Designing a minibinder for a SnoaL-like protein

The target is a SnoaL-like domain-containing protein from Sphaerobacter.

Target sequence: MAAIDLAREYISRVNGRDGSGAAALFAQDGEIIAPVGRVYRGWDAIAAFIEAAPPATTAQIAERTMGTHRVVLHGVVQTPRFAPAQIEWIFDVDGDRIRRLTINHLRD

Starting 82-residue binder: SREAAEKIAKKIVDFAKKNGLDVSVSDDGDKITVIIRYKEPDEDGKDIPVELIIPIDPNTVSVILDLLGHVLSQKDVDVDLN

None of these binders has been made or tested, and all structures and binding effects are predictions.

What happens with the binder mutations E40K and V50L? In the third strand, V50 rests against the target's R64 and M66, which E40 only grazes from the second. The mutant is predicted to impair binding and is dropped. The model cannot place it reliably, so contacts offer no explanation, though a lysine near the target's arginine could be repelled.

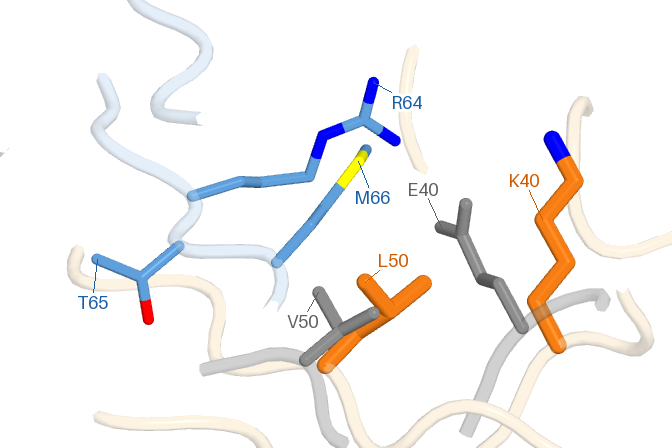
V50L and E40K near target R64, T65 and M66, with old side chains gray, new ones orange and target residues blue. Throughout, dashed lines are the polar contacts of just the one model drawn; the text follows the consensus of the predictions, so the two can differ.

How does V50T fare together with P55F? V50 touches target R64 and M66, while P55, farther along the strand, hardly reaches I61 and A62. This pair is expected to enhance affinity greatly, and it becomes the best design so far. T50 keeps the R64 contact, and F55 lies against target I61 and E63, forming a backbone hydrogen bond with I61. Binder I64 and L67 also reach target I61, and binder H70 meets L106, although binder D66 loses its salt bridge to R107. Replacing proline, which has no backbone NH, may extend the strand pairing, but the two mutations share the credit.

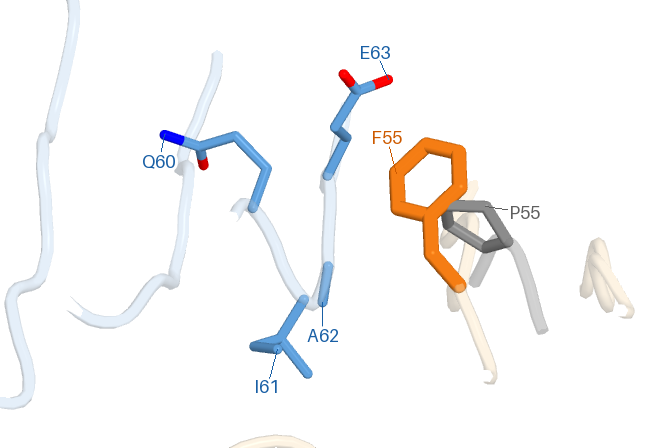
P55F beside target Q60, I61, A62 and E63.

What about F55L with Q74E? F55 covers target I61 and E63, and the binder's loop residue Q74 hydrogen-bonds to target R64 and E88. By the model, this mutant is far less likely to bind. L55 keeps the backbone bond but shifts its side-chain contact to target Q60. E74 forms a salt bridge with R64 while bringing negative charge close to E88. Either the lost ring or the repulsion could be responsible.

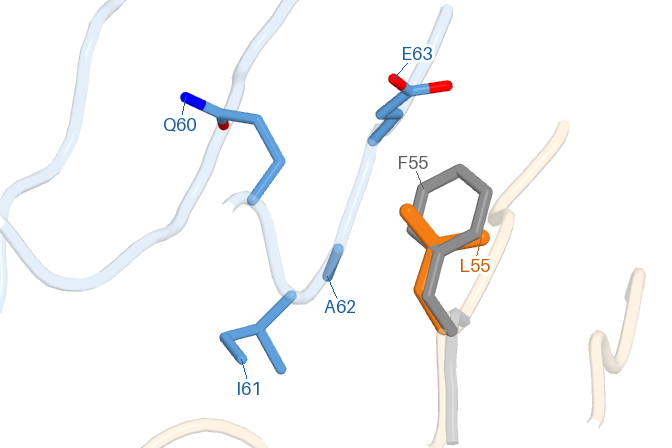
F55L with target Q60 through E63.

Suppose L52Y is combined with Q74D: how does binding respond? L52 leans on target R64 from the third strand, and Q74 bonds to R64 and E88. Predicted affinity falls sharply. Y52 touches target A62 as well as R64, but D74 finds no lasting partner, and binder T50 and H70 lose their contacts with R64 and L106. Aspartate may be too short, or tyrosine bulky enough to displace its neighbors.

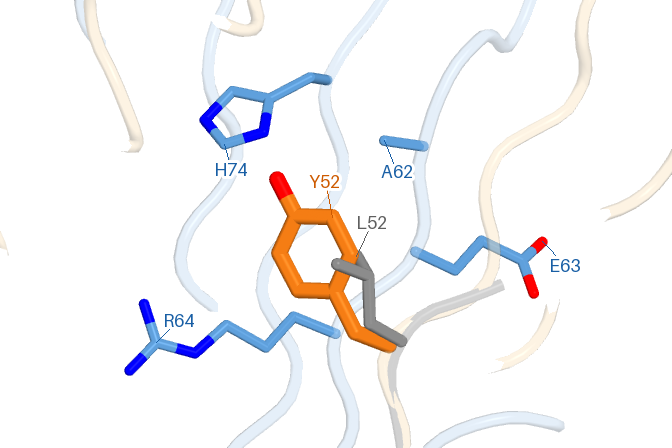
L52Y among target A62, E63, R64 and H74.

What does F55L do alone? The original ring again lies across target I61 and E63. This single mutation is predicted to impair binding severely. Leucine keeps the backbone bond and touches I61, but no longer E63. Strand pairing thus seems insufficient without the broad aromatic face, and F55L could by itself explain the earlier result with Q74E.

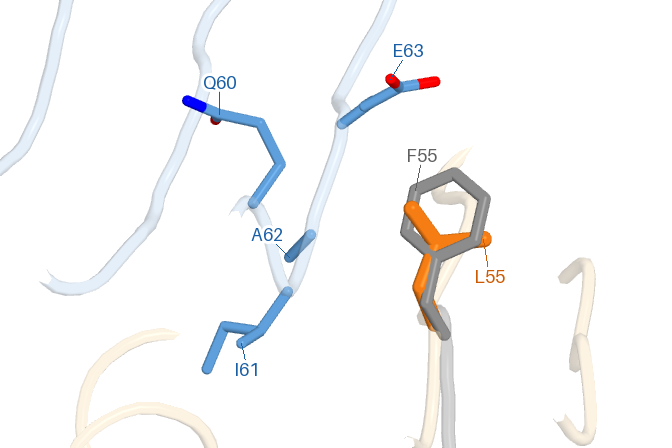
F55L on its own, next to target Q60 through E63.

Where do E40D and I48F lead? In the best design so far, E40 forms a salt bridge with target R64, and I48, early in the third strand, sits against M66. The mutant is expected to reduce affinity. D40 merely brushes M66, F48 moves to target G67, and binder Q74 loses its bond to R64. Aspartate preserves the charge but probably lacks the reach, and the ring may fit poorly beside M66.

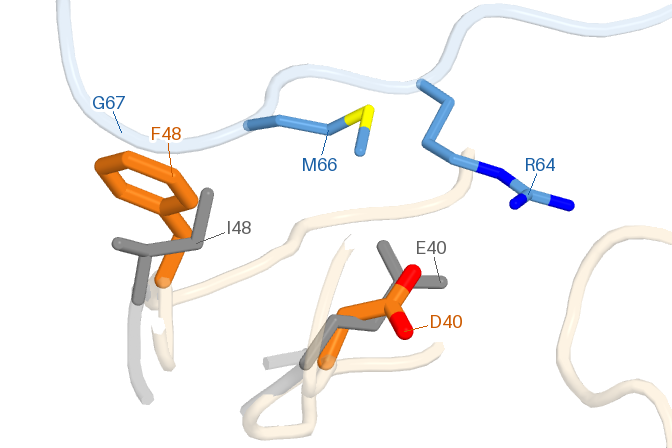
I48F and E40D near target R64, M66 and G67.

How do E51Y and I53A affect the third strand? E51 and I53 make backbone hydrogen bonds with target T65 and E63, respectively. The model finds this mutant less likely to bind. Both bonds survive, and Y51 adds side-chain contact with T65, but binder E40 loses its salt bridge to R64. That loss, or weaker support for the strand from the small alanine, may outweigh the added contact.

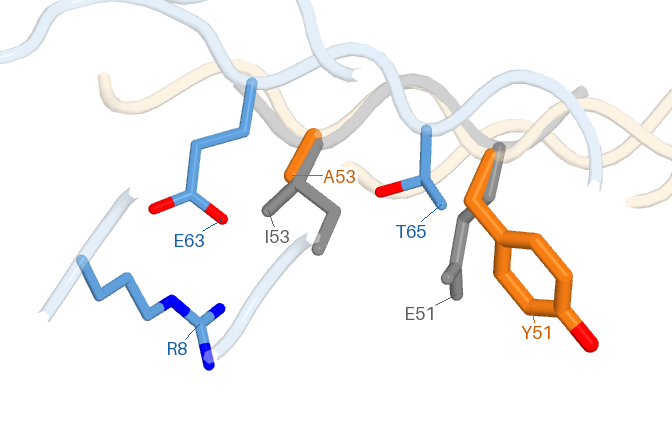
I53A and E51Y with target R8, E63 and T65.

What if T50K and L52E put charges on this strand? T50 and L52 both nestle against target R64. A large loss of affinity is predicted, and no trustworthy binding arrangement emerges. There are no new contacts to interpret, but both positions may need uncharged side chains to lie along the arginine's hydrocarbon stem.

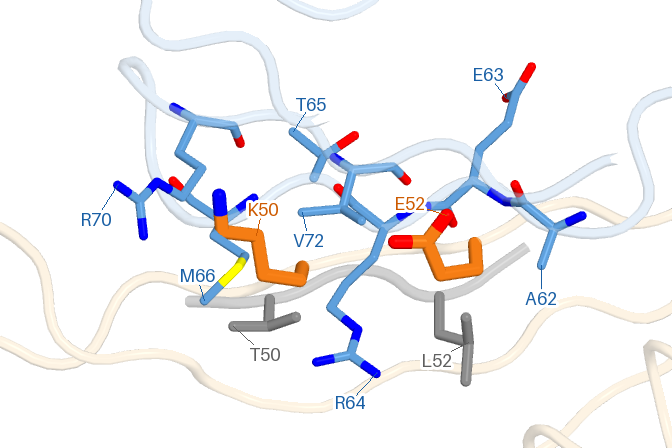
L52E and T50K laid onto the earlier design's pose, near target A62 through M66 and R70.

What follows from L67M, in the binder's second helix? L67 contacts target I61 and H74. The mutation is predicted to improve binding and is carried forward. M67 retains H74 and reaches target Q86 in place of I61, while binder Y38 takes over from Q74 in hydrogen-bonding to target R64. Methionine's unbranched, flexible chain probably follows this surface better than leucine does.

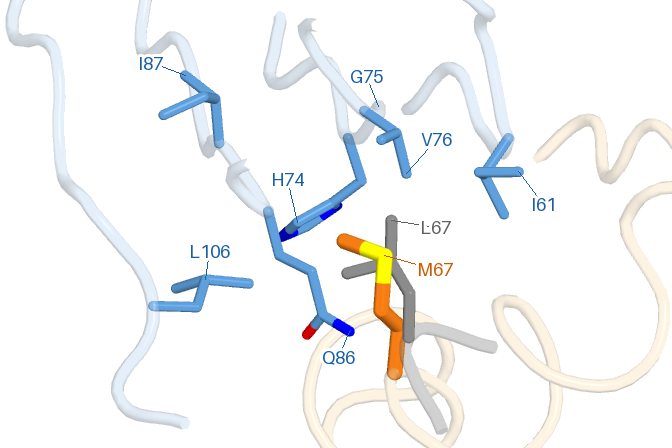
L67M among target I61, H74, G75, V76 and Q86.

How does the model judge E51D with F55Y? E51 pairs with the backbone of target T65, while F55 now touches Q60 as well as I61 and E63. The mutant is much less likely to bind. Both backbone bonds remain, and Y55 gains a hydrogen bond to E63 but loses Q60. The hydroxyl may shift the ring, or aspartate, which favors strands poorly, may unsettle the pairing. The new bond evidently does not compensate.

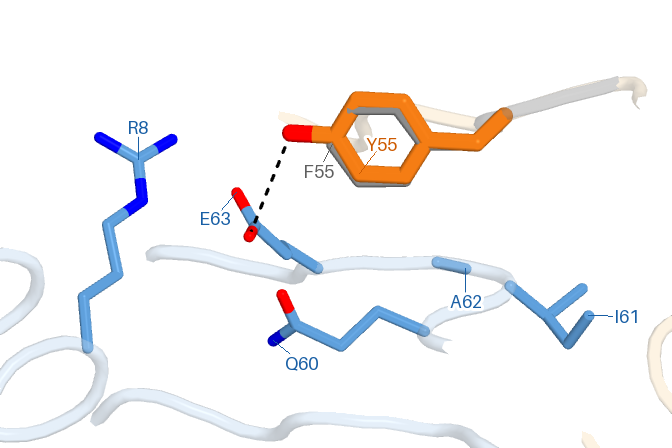
F55Y beside target R8 and Q60 through E63.

What comes of P58S? This binder loop proline makes no persistent contact with the target. Predicted affinity is essentially unchanged, and the best design so far keeps its proline. Serine makes no lasting contact either, which suggests that the loop tolerates this exchange.

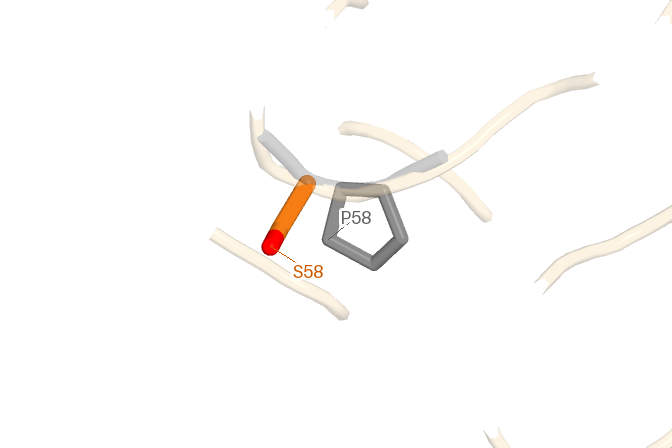
P58S, with no target residue close enough to be drawn.

And F15W with D66K? F15, in the first helix, has no stable target contact, and D66, in the second, only skims target Q86. Together the mutations are expected to enhance affinity, so both are kept. W15 still stays clear of the target and K66 still skims Q86, leaving the gain unexplained by contacts. Internal packing or overall charge might contribute.

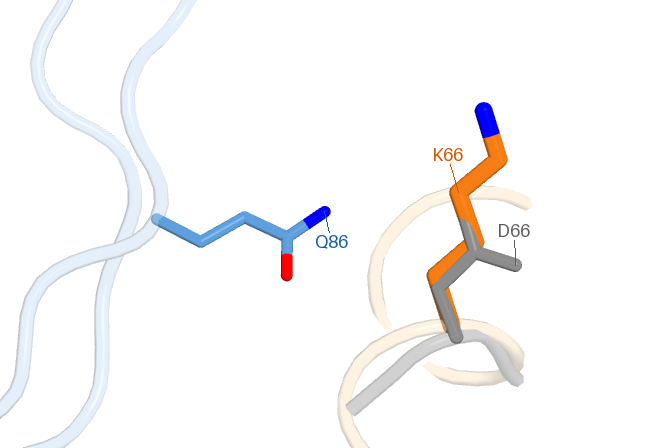
D66K near target Q86.

What is the effect of Y38F and P49N? Y38, in the second strand, hydrogen-bonds to target R64, and P49 makes a backbone bond with target G67. The pair is predicted to improve binding and gives a new best design so far. F38 gives up its hydrogen bond and scarcely meets R64, N49 retains the G67 bond, and binder E43 gains a salt bridge with target R70. Removing the proline may let the preceding loop approach, though neither mutation is examined alone.

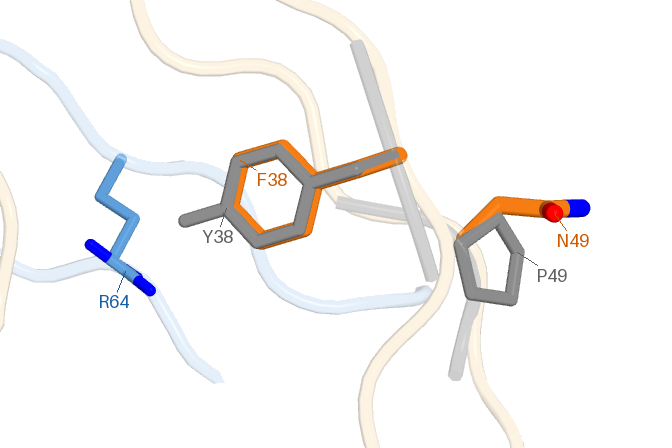
P49N and Y38F, with target R64.

How do I48H and F55S turn out? At opposite ends of the third strand, I48 touches target M66, and F55 covers I61 and E63. The model expects a steep reduction in affinity. H48 moves to target G67, S55 keeps only its backbone bond to I61, and binder V71 loses a backbone hydrogen bond to R64. Binder M67 does reach I61, but losing nonpolar contact at both ends of the strand probably matters more.

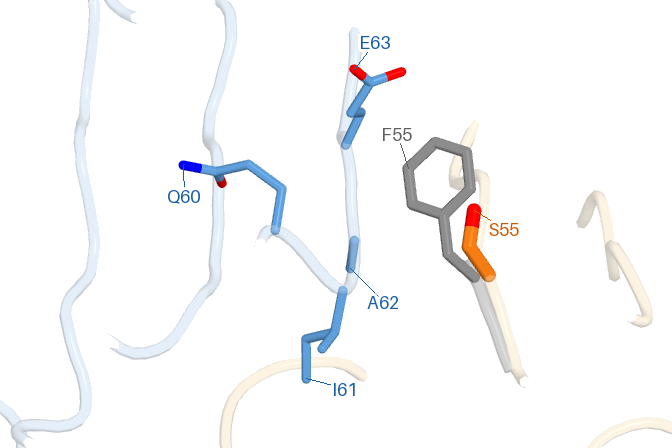
F55S opposite target Q60 through E63.

What do the modest substitutions T50S and I54L bring? T50 lies along target R64, while I54 is only marginally in touch with I61 and A62. This mutant is less likely to bind, by the model. L54 gains contact with A62, but S50 leaves R64 and just brushes T65, M66 and G67. Binder V63 and M67 also lose target I61 and G75, respectively. Both mutations remove branching next to the backbone, which may help hold the strand in shape.

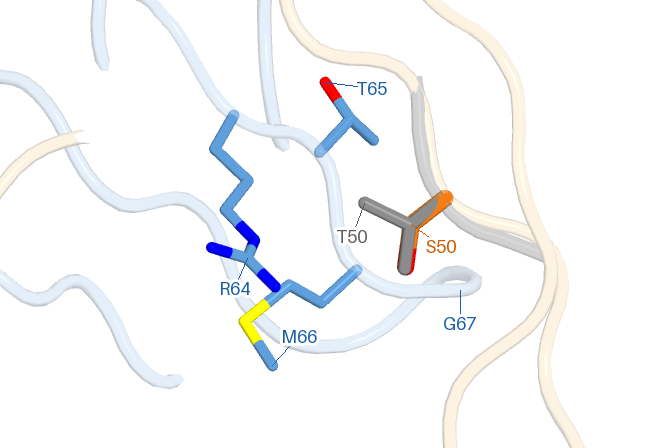
T50S alongside target R64 through G67.

How does the second helix respond to V71M and L72A? V71 fits against target A62 and H74 and bonds through its backbone to R64, which L72 only grazes. Binding is predicted to be strongly impaired. M71 touches R64 and H74 but loses A62 and the hydrogen bond, and A72 has no lasting contact. Binder V63 moves from target I61 to Q86, while M67 does the reverse. The helix appears to shift, perhaps crowded by methionine or less well supported by alanine.

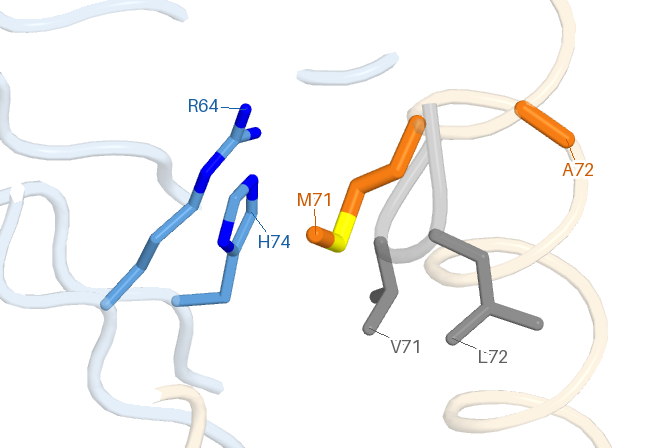
V71M and L72A near target R64 and H74, with the old binder laid onto the new pose.

What happens when F55Q accompanies M67F? F55 covers target I61 and E63, and M67 lies against H74, G75 and Q86. The mutant is expected to reduce affinity drastically, and the model finds no dependable way to seat it. Contacts therefore cannot explain the result. Losing F55 fits the earlier pattern, and a rigid ring at binder position 67 might add crowding.

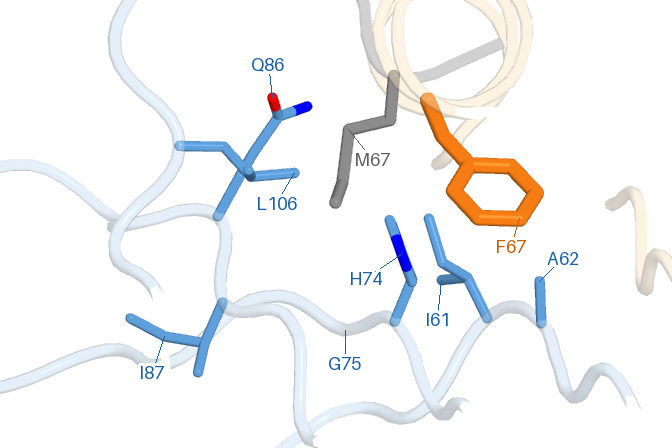
M67F among target I61, H74, G75 and Q86.

Where do M67S and S73D leave the design? M67 touches target H74, G75 and Q86, and S73, in the loop after the helix, hydrogen-bonds to R64. The pair is predicted to impair binding and is not kept. S67 exchanges broad contact for a hydrogen bond to Q86, while D73 hardly reaches R64 despite its opposite charge. Serine is probably too small to cover this patch, and the lost R64 bond may add to the cost.

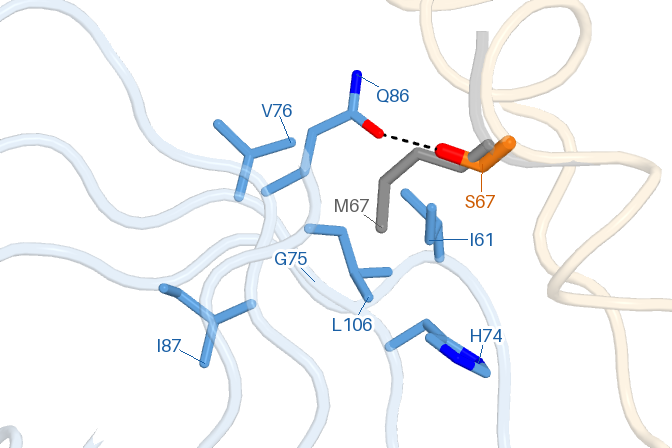
M67S facing target H74, G75, V76 and Q86.

The best design overall carries F15W, Y38F, P49N, V50T, P55F, D66K and L67M. It is predicted to bind far better than the starting design, and its interface is modelled with confidence.

Final sequence: SREAAEKIAKKIVDWAKKNGLDVSVSDDGDKITVIIRFKEPDEDGKDINTELIIFIDPNTVSVILKMLGHVLSQKDVDVDLN

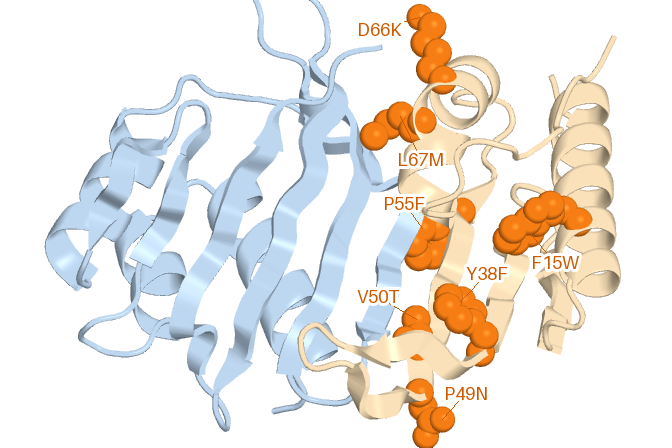
The whole final complex, with the target pale blue, the binder pale orange and side chains that differ from the start as orange spheres.

For this target, the predictions favor a binder strand whose backbone at positions 49, 51, 53 and 55 pairs with target G67, T65, E63 and I61. Phenylalanine at binder position 55 is the clearest side-chain preference: leucine alone is far worse in the model, as are the mutants containing tyrosine, serine or glutamine. The favored strand also places I48 against target M66, and the uncharged T50 and L52 against R64.

On the binder's helix, the predictions favor nonpolar V63 and I64 over target I61, a flexible M67 against H74, G75 and Q86, and a compact V71 against A62 and H74, with H70 meeting L106. Around these, binder E40 and E43 form salt bridges with target R64 and R70, and binder S73 hydrogen-bonds to R64.

The predictions discourage proline at binder position 55, charges at 50 and 52, and shortening or reversing the charge of E40, although these lessons come from paired mutations. They also caution against trading a well-fitted nonpolar contact for a new hydrogen bond, and against assuming that any acid placed near target R64 will help.